Nanobody variants against a GFA family protein

The starting design is a 115-residue nanobody (VHH) that engages a GFA family protein from Rhizobiaceae with all three CDRs, resting on a group of strands and their neighbouring loops. Every structure described here, like every gain, loss or neutral result, is a computational estimate rather than a measurement.

Target sequence: MKKTYHGSCHCGAIRYECVLDFDEGLRRCNCSFCRRTRMLKTFTKREDFKLLSGGDHLVSYRADTSGWPVGDVDHYFCKRCGIRPFSRGYLKDFMGHFYCINAGTLDDVSEEEFSAAPVIYENGLADDFFNPPPENLRAHL

Starting nanobody: QVQLQESGGGLVQAGGSLRLSCAASGSLRLIDEITWYRQAPGKQREWVATMYSETNIEYASSVEGRFTLSRDNAKNTVYLQMNSLKPEDTAVYYCNLDTVAGEYWGQGTQVTVSS

The two are predicted to dock like this:
Amino acid sequence: MKKTYHGSCHCGAIRYECVLDFDEGLRRCNCSFCRRTRMLKTFTKREDFKLLSGGDHLVSYRADTSGWPVGDVDHYFCKRCGIRPFSRGYLKDFMGHFYCINAGTLDDVSEEEFSAAPVIYENGLADDFFNPPPENLRAHL
Amino acid sequence: QVQLQESGGGLVQAGGSLRLSCAASGSLRLIDEITWYRQAPGKQREWVATMYSETNIEYASSVEGRFTLSRDNAKNTVYLQMNSLKPEDTAVYYCNLDTVAGEYWGQGTQVTVSS
């Protein structure tokens, strides 16, 4: 069931709201970016996201040569605390315009909601977002 | 707040070329999406092209092959190169910026293509 949630970086300078359906699941990926960020991902449409404050704290990163989606996703970090609360991008064959939410930055999701959400493993090292990685490539999920 | 300034419009004969610029001020990052629209008198605003990234650019079928988007990251500027212009390209051209903080529009620049 879709609900509105609120999120923030660790220092609180960046605040946002978004509409998510936790029944659609949370994703973990073994690609080089996700390995380093250690994040649990979920996605929403661009119209279902709003930055509430902290635009002056946003620093962006776009990978030139790594991971899906290469070159079409902007990763946003807080310049003060370094936390990545979300990314955004455009992928015609996925959702079109989307935000990727770092679920760990959501402030008002209950532990029950988190625990009930399906966890989907992605093999981003092989650009395979439909099948989980083999066991020997799961150490960083 | 971000401000956009279009420039490069003018009067040109059919078959000619113009280069439009969209310069951003404030805290703009060129990784944001930039879209050109145009509006002829008495007509609805028409999508022209969107730059999603330096390597992912989409064009309306009416301009594909004649118009090219590019960007200069050092100058915080996006360019629309318009070649083989036709009288039907006559319009006010608007630059639109879609960012995590919101959507911004410029004031527009007039392009007039004479036969």
């Amino acid at each position: 069931m879709k609900k509105t949630y609120h999120g923030s970086c660790h220092c609180g300078a960046i605040r946002y709201e978004c509409v998510l359906d936790f029944d659609e699941g949370l994703r973990r990926c073994n690609c080089s970016f996700c390995r380093r960020t250690r994040m649990l991902k979920t996605f929403t449409k661009r119209e279902d996201f709003k930055l509430l404050s902290g635009g002056d704290h946003l620093v962006s990163y776009r990978a030139d040569t790594s991971g899906w989606p290469v070159g079409d996703v902007d990763h946003y970090f807080c310049k003060r605390c370094g936390i990545r609360p979300f990314s955004r991008g455009y992928l015609k064959d996925f959702m079109g315009h989307f935000y990727c939410i770092n679920a760990g930055t959501l402030d008002d999701v209950s532990e029950e909601e988190f625990s009930a959400a399906p966890v989907i493993y992605e093999n981003g090292l092989a650009d395979d977002f439909f099948n989980p990685p083999p066991e020997n490539l799961r150490a960083h999920l | 707040q971000v401000q956009l300034q279009e420039s490069g419009g003018g009067l040109v004969q059919a078959g000619g070329s113009l280069r439009l610029s969209c310069a951003a001020s404030g805290s703009l990052r060129l990784i944001d999406e930039i879209t050109w629209y145009r509006q002829a008198p008495g007509k609805q605003r028409e999508w022209v092209a969107t730059m999603y990234s330096e390597t992912n650019i989409e064009y309306a079928s009416s301009v594909e092959g004649r118009f090219t988007l590019s960007r200069d990251n050092a100058k915080n500027t996006v360019y629309l190169q318009m070649n083989s212009l036709k009288p039907e390209d006559t319009a006010v051209y608007y630059c639109n910026l879609d960012t995590v903080a919101g959507e911004y529009w410029g004031q527009g620049t007039q392009v007039t293509v004479s036969s």

Numbering is sequential along each chain rather than by an antibody scheme. Target residues are labelled as such, and all others belong to the nanobody. The parent is the best design so far, from which each variant is made and against which it is judged.

In CDR1, D32 hydrogen-bonds to target Y76 but lies near the like charge of target D74, while E33 forms a salt bridge with target R46 and a hydrogen bond with target H97. In CDR2, Y52 rests on target Y90 and H97, and S53 and N56 hydrogen-bond to target D72. In CDR3, D98 pairs with target R46 and R88, and V100 sits in a hydrophobic patch on the strands.

The first variant, V100W, replaces that valine, which touches target L58, Y76, F86 and Y99. The predicted effect is negative. No reliable binding pose emerges, probably because the indole is too large for a space that suits valine.

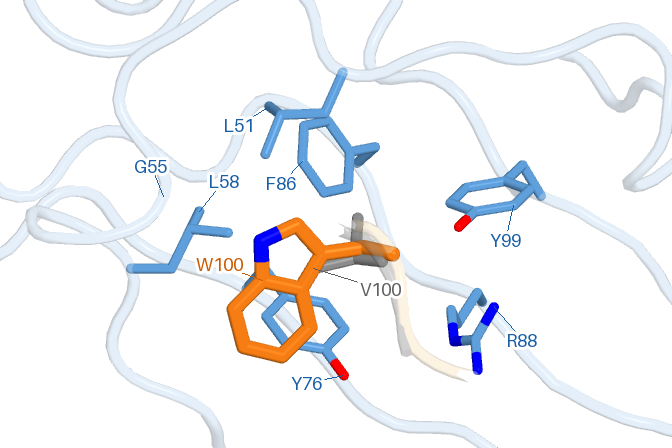
V100W laid onto the parent's pose near target L58, Y76 and F86, with the old side chain gray, the new one orange and target residues blue. Dashes in these pictures mark polar contacts in a single prediction; the text follows the consensus of the predictions, so the two can differ.

R29L/D98L/T99N changes R29 in CDR1, which grazes target S60, the salt-bridging D98, and T99, which brushes target R88 and Y99. Predicted affinity decreases, and the model cannot place the nanobody with confidence. Leucine at 98 would leave two target arginines without a polar partner, though any of the swaps could be responsible.

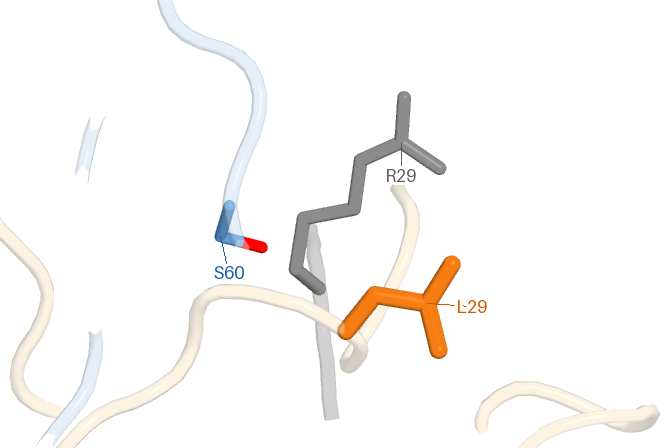
R29L laid onto the parent's pose beside target S60.

D32G/S53A/T99S alters the hydrogen-bond partners of target Y76 and D72, along with the lightly engaged T99. It comes out behind in the prediction, with an uncertain pose. Glycine and alanine cannot make those side-chain bonds, and glycine may also loosen CDR1.

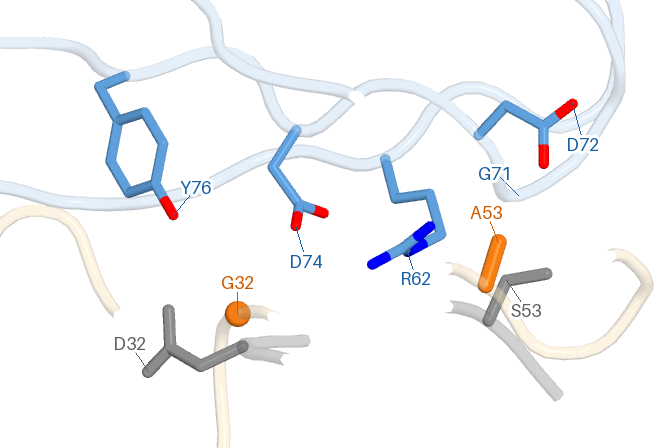
S53A and D32G with target D72, D74 and Y76.

R29S/I31L/A101Y changes three residues that do little at the interface: R29 grazes target S60, I31 has no steady contact, and A101 just reaches target L51. The combination is predicted to stabilize the complex and becomes the parent. The nanobody shifts, with S29 hydrogen-bonding to target R62 and D74, L31 lying against target R62 and the stretch from G71 to D74, and Y101 covering target L58 and the helix residue G55. L30 now meets target R62, and S53 meets target Y90. D32 leaves target D74 and Y76, and N56 loses its bond to target D72. The gain plausibly comes from engaging idle positions and relieving a charge repulsion, but no single swap can be credited.

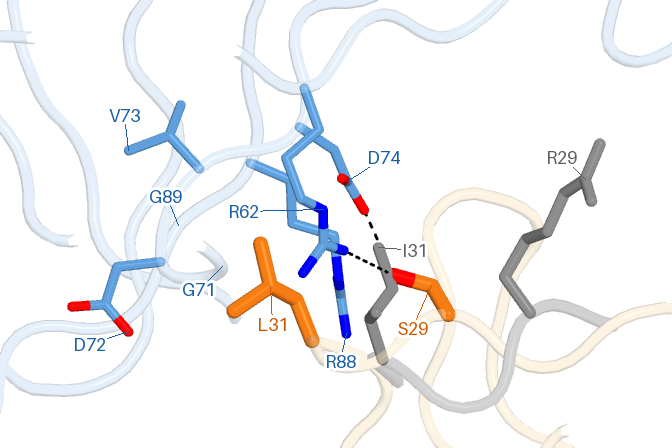
I31L and R29S near target R62 and G71 to D74, with the old binder laid onto the new pose.

S29L/L31V/E33R revisits S29, bonded to target R62 and D74, and L31, on the adjoining loop, and reverses the charge that pairs with target R46. This is predicted to be damaging. The pose moves again, and L29 and V31 make backbone hydrogen bonds to target Y76 and R88, respectively. R33 hardly reaches target H97, D32 steps in to pair with target R46, and D98 loses target R88. The rearrangement apparently fails to make up for the lost serine bonds and leucine packing.

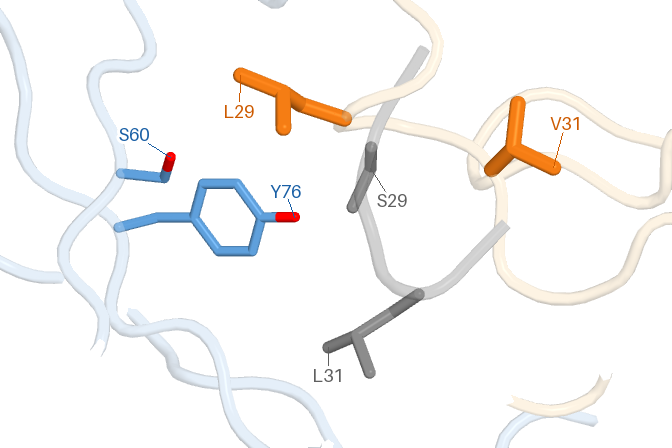
L31V and S29L near target S60 and Y76, with the old binder laid onto the new pose.

L31F/Y52V/V100T touches three packing sites: L31 on the target loop, Y52 on target Y90 and H97, and V100 on target L58, Y76 and F86. Predicted affinity decreases sharply, and no dependable pose remains. Threonine has valine's shape but would bring a hydroxyl into a hydrophobic patch, one possible cause among the three.

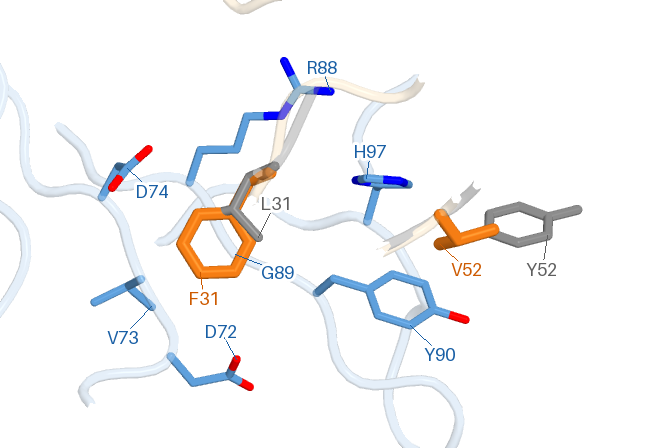
L31F and Y52V with target D72 to D74, Y90 and H97.

In L30S/Y52I/D98Q, the outgoing leucine leans on target R62, the tyrosine on target Y90 and H97, and the aspartate pairs with target R46 and R88. The variant comes out ahead in the prediction and is carried forward. S30 hydrogen-bonds to target R62, a natural match for a guanidinium group. I52 keeps both ring contacts and adds a backbone hydrogen bond to target H97. Q98 rests on target R46 without either salt bridge, but D32 now pairs with target R88, L31 packs against that same arginine, and E33 gains packing on target R46. The charge at 98 seems dispensable when CDR1 serves both arginines.

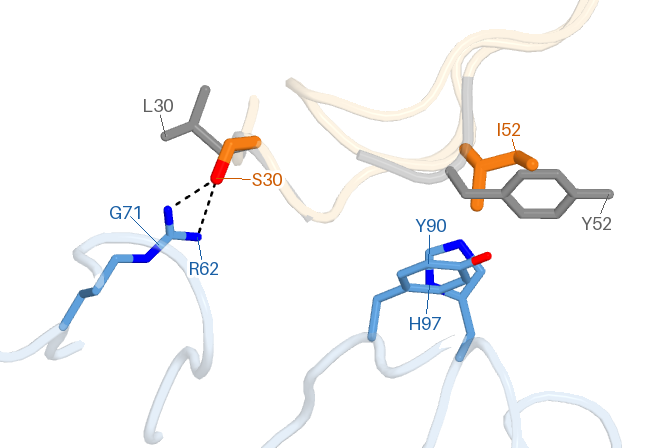
Y52I and L30S with target R62, Y90 and H97.

L31R/V100P/Y101W replaces L31, now lodged between target D72 to D74 and R88 to Y90, together with V100 in its patch and Y101 on target G55 and L58. The predicted effect is strongly negative, and the binding mode is left unresolved. Arginine could be repelled by target R88 despite the nearby acids, and proline could distort CDR3.

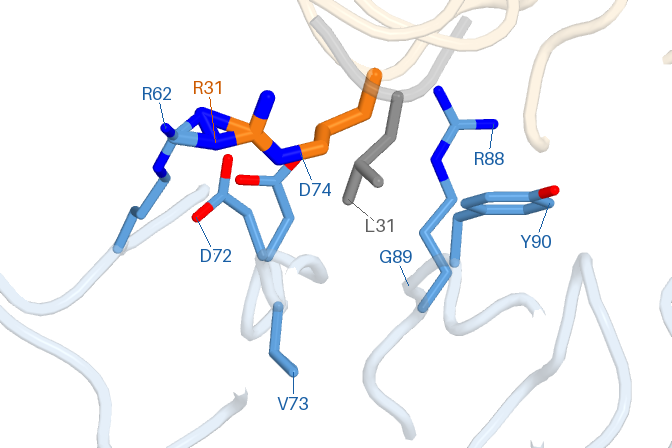
L31R among target R62, D72 to D74 and R88 to Y90.

S30R/L31F/I52Y puts larger residues in place of the serine bonded to target R62, the lodged leucine, and the isoleucine on target Y90 and H97. It is predicted to destabilize the complex. R30 brings its positive charge against target R62, a likely cost. F31 keeps the leucine's contacts and adds a backbone bond to target H97, while Y52 keeps its backbone bond to that histidine but no longer packs against it. Hydrogen bonds from S29 to target R62 and from N56 to target Y90 disappear, as does the contact of V100 with target R88.

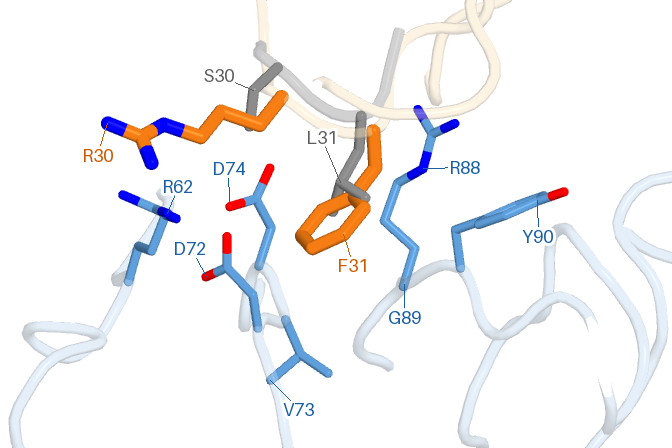
L31F and S30R with target R62, D74 and R88.

S29P/L31D/Y101H alters the serine bonded to target R62 and D74, the leucine between loop and strand, and the tyrosine on target G55 and L58. It falls far behind in the prediction, with no trustworthy pose. Proline lacks the serine's hydroxyl, and aspartate would put a negative charge beside target D72 and D74, so several explanations are open.

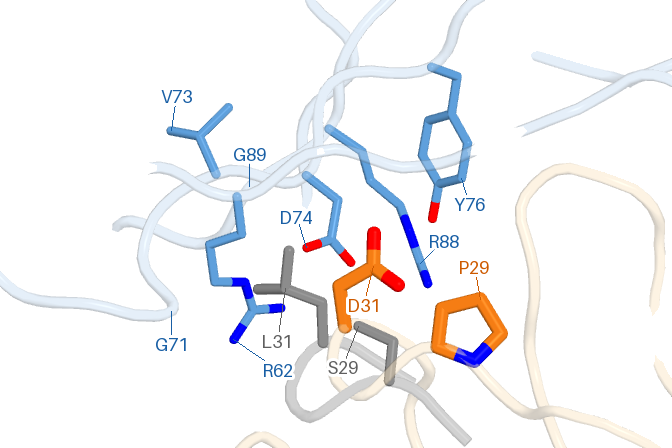
L31D and S29P laid onto the parent's pose near target R62, D74 and R88.

S53V is a single swap in CDR2, where the serine lies against target Y90. Predicted affinity increases, making this the new parent. Valine touches the same ring and no new partners appear, so the likely benefit is a better nonpolar fit on the aromatic surface.

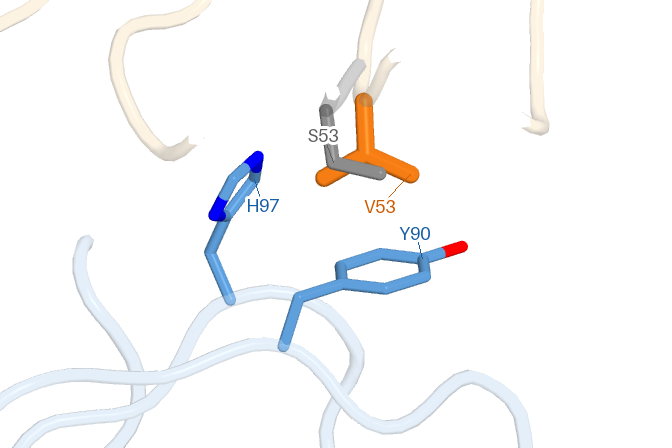
S53V with target Y90 and H97.

N56K/I57M changes an asparagine hydrogen-bonded to target Y90 and an isoleucine with no lasting target contact. The pair is predicted to be advantageous, and both swaps are kept. K56 lies against target Y90, presumably through its long aliphatic stem, while M57 has no steady contact either. E33 also gains packing on target H97. Nonpolar cover for the tyrosine may again help, though an indirect effect of methionine cannot be excluded.

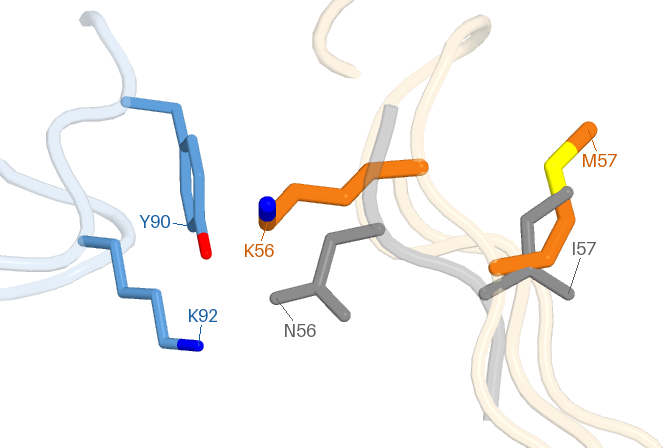
N56K and I57M with target Y90 and K92.

S29Y/L31H/I52Y introduces three rings. In this parent, S29 bonds to target D74, L31 touches target V73, D74, R88 and G89, and I52 meets target Y90 and H97. The variant is predicted to be severely damaging, and the model settles on no clear pose. The added bulk may crowd an interface fitted around smaller side chains.

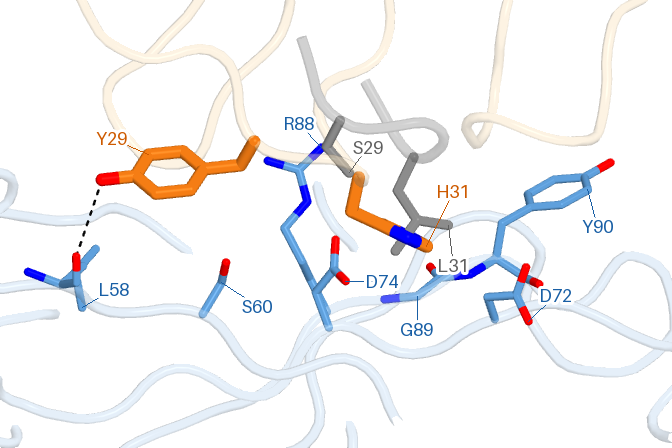
L31H and S29Y with target D74, R88 and G89.

S30T/L31F modifies the serine bonded to target R62 and the leucine beside target V73 and R88. Predicted affinity drops steeply. Yet T30 keeps the hydrogen bond and adds packing, F31 reaches target D72 and Y90 as well as the leucine's partners, and S29 gains a bond to target R88. Only the contact between V100 and target R88 is lost, so the contacts do not explain the size of the drop.

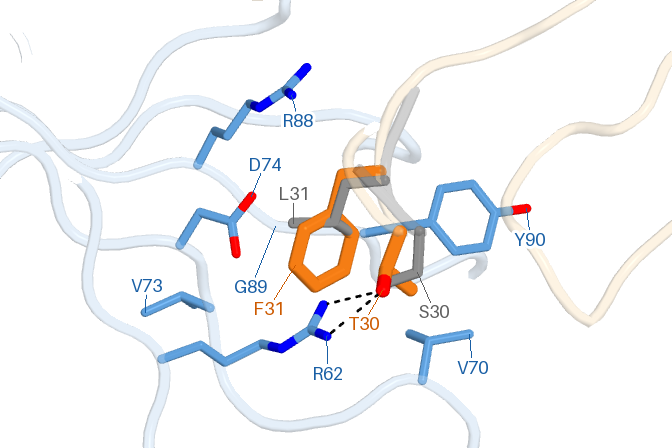
L31F and S30T with target R62, V73, D74 and R88.

L31Y changes only the leucine on target V73, D74, R88 and G89. The predicted effect is negative. Tyrosine spreads onto target D72 and Y90 and hydrogen-bonds to the backbone of target D72. S29 gains a bond to target R88, while V100 trades that arginine for target Y99. As with phenylalanine, the ring may disturb the fit around target R88, and a wider footprint brings no predicted benefit.

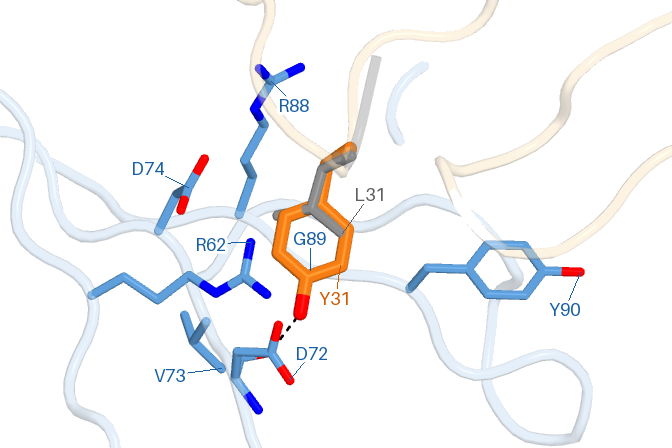
L31Y among target D72 to D74 and R88 to Y90.

E33W/Q98P/V100I replaces both residues that attend target R46, plus the valine on target L58, Y76, F86 and R88. It is predicted to destabilize the complex greatly, and its placement is uncertain. Tryptophan cannot keep the salt bridge and proline may bend CDR3, so the modest change to isoleucine cannot be judged separately.

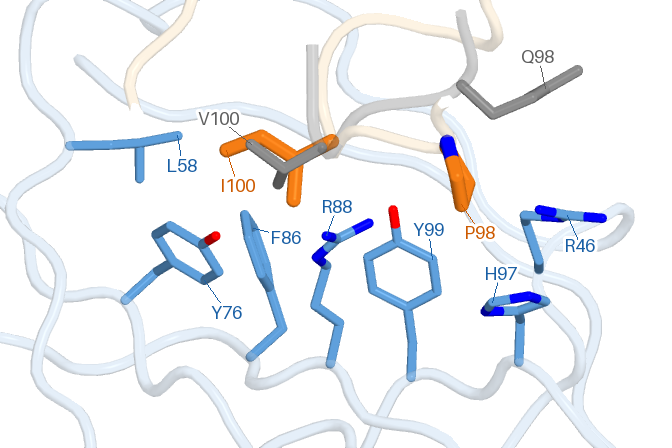
V100I and Q98P with target R46, L58, F86 and R88.

S30T/V100D/Y101D changes the serine at target R62 and the two CDR3 residues that flank target L58. This variant comes out well behind in the prediction and yields no convincing pose. Burying two carboxylates against largely nonpolar surface would probably be costly.

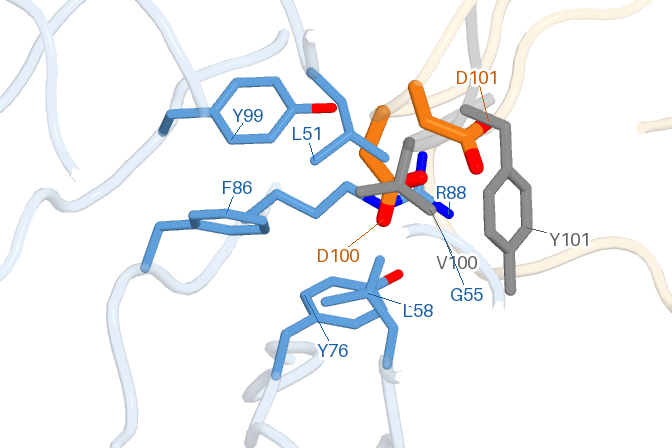
V100D and Y101D laid onto the parent's pose near target G55, L58 and F86.

S30W/I52Y/T99Y places aromatics where S30 bonds to target R62, I52 meets target Y90 and H97, and T99 skims target R88 and Y99. Predicted affinity decreases heavily, with no credible pose. Tryptophan removes the hydroxyl that serves target R62, and the three large side chains may not fit together.

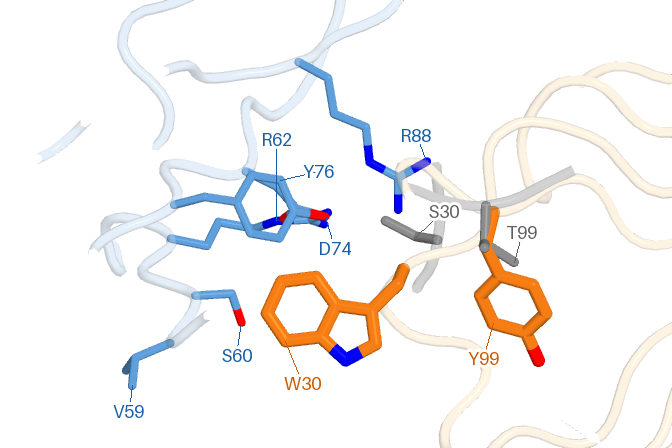
S30W and T99Y laid onto the parent's pose near target R62, Y76 and R88.

The best design overall is the parent established by N56K/I57M, which carries R29S/L30S/I31L/Y52I/S53V/N56K/I57M/D98Q/A101Y relative to the start. It comes out far ahead of the starting design in the prediction, and its interface is modelled with confidence.

Final nanobody: QVQLQESGGGLVQAGGSLRLSCAASGSLSSLDEITWYRQAPGKQREWVATMIVETKMEYASSVEGRFTLSRDNAKNTVYLQMNSLKPEDTAVYYCNLQTVYGEYWGQGTQVTVSS

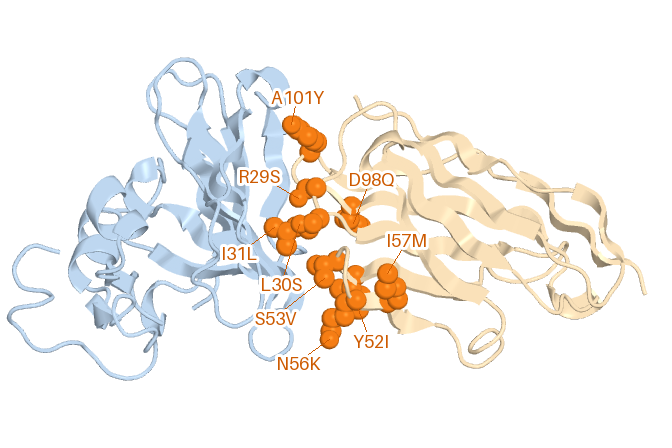
The whole final complex, with the target pale blue, the binder pale orange and side chains that differ from the start as orange spheres.

Against this target, the predictions favor a CDR1 with small hydroxyl side chains at 29 and 30, facing target D74 and R62, and leucine at 31 against target V73, D74, R88 and G89. Acids at 32 and 33 pair with target R88 and R46, allowing a neutral glutamine at 98. In CDR2, the favored arrangement surrounds target Y90 with aliphatic surface from I52, V53 and the stem of K56, with I52 also bonding to target H97 through the backbone. In CDR3, the predictions favor a compact valine at 100 on target L58, Y76, F86 and R88, and tyrosine at 101 over target G55 and L58.

The clearest things to avoid, each tested alone, are tryptophan at 100 and tyrosine at 31. Evidence from combined swaps also argues against other rings or charges at 31, positive charge facing target R46 or R62, and acids or prolines at the CDR3 contact positions. The predictions favor side chains matched in size and polarity to their sites over those that simply touch more of the target.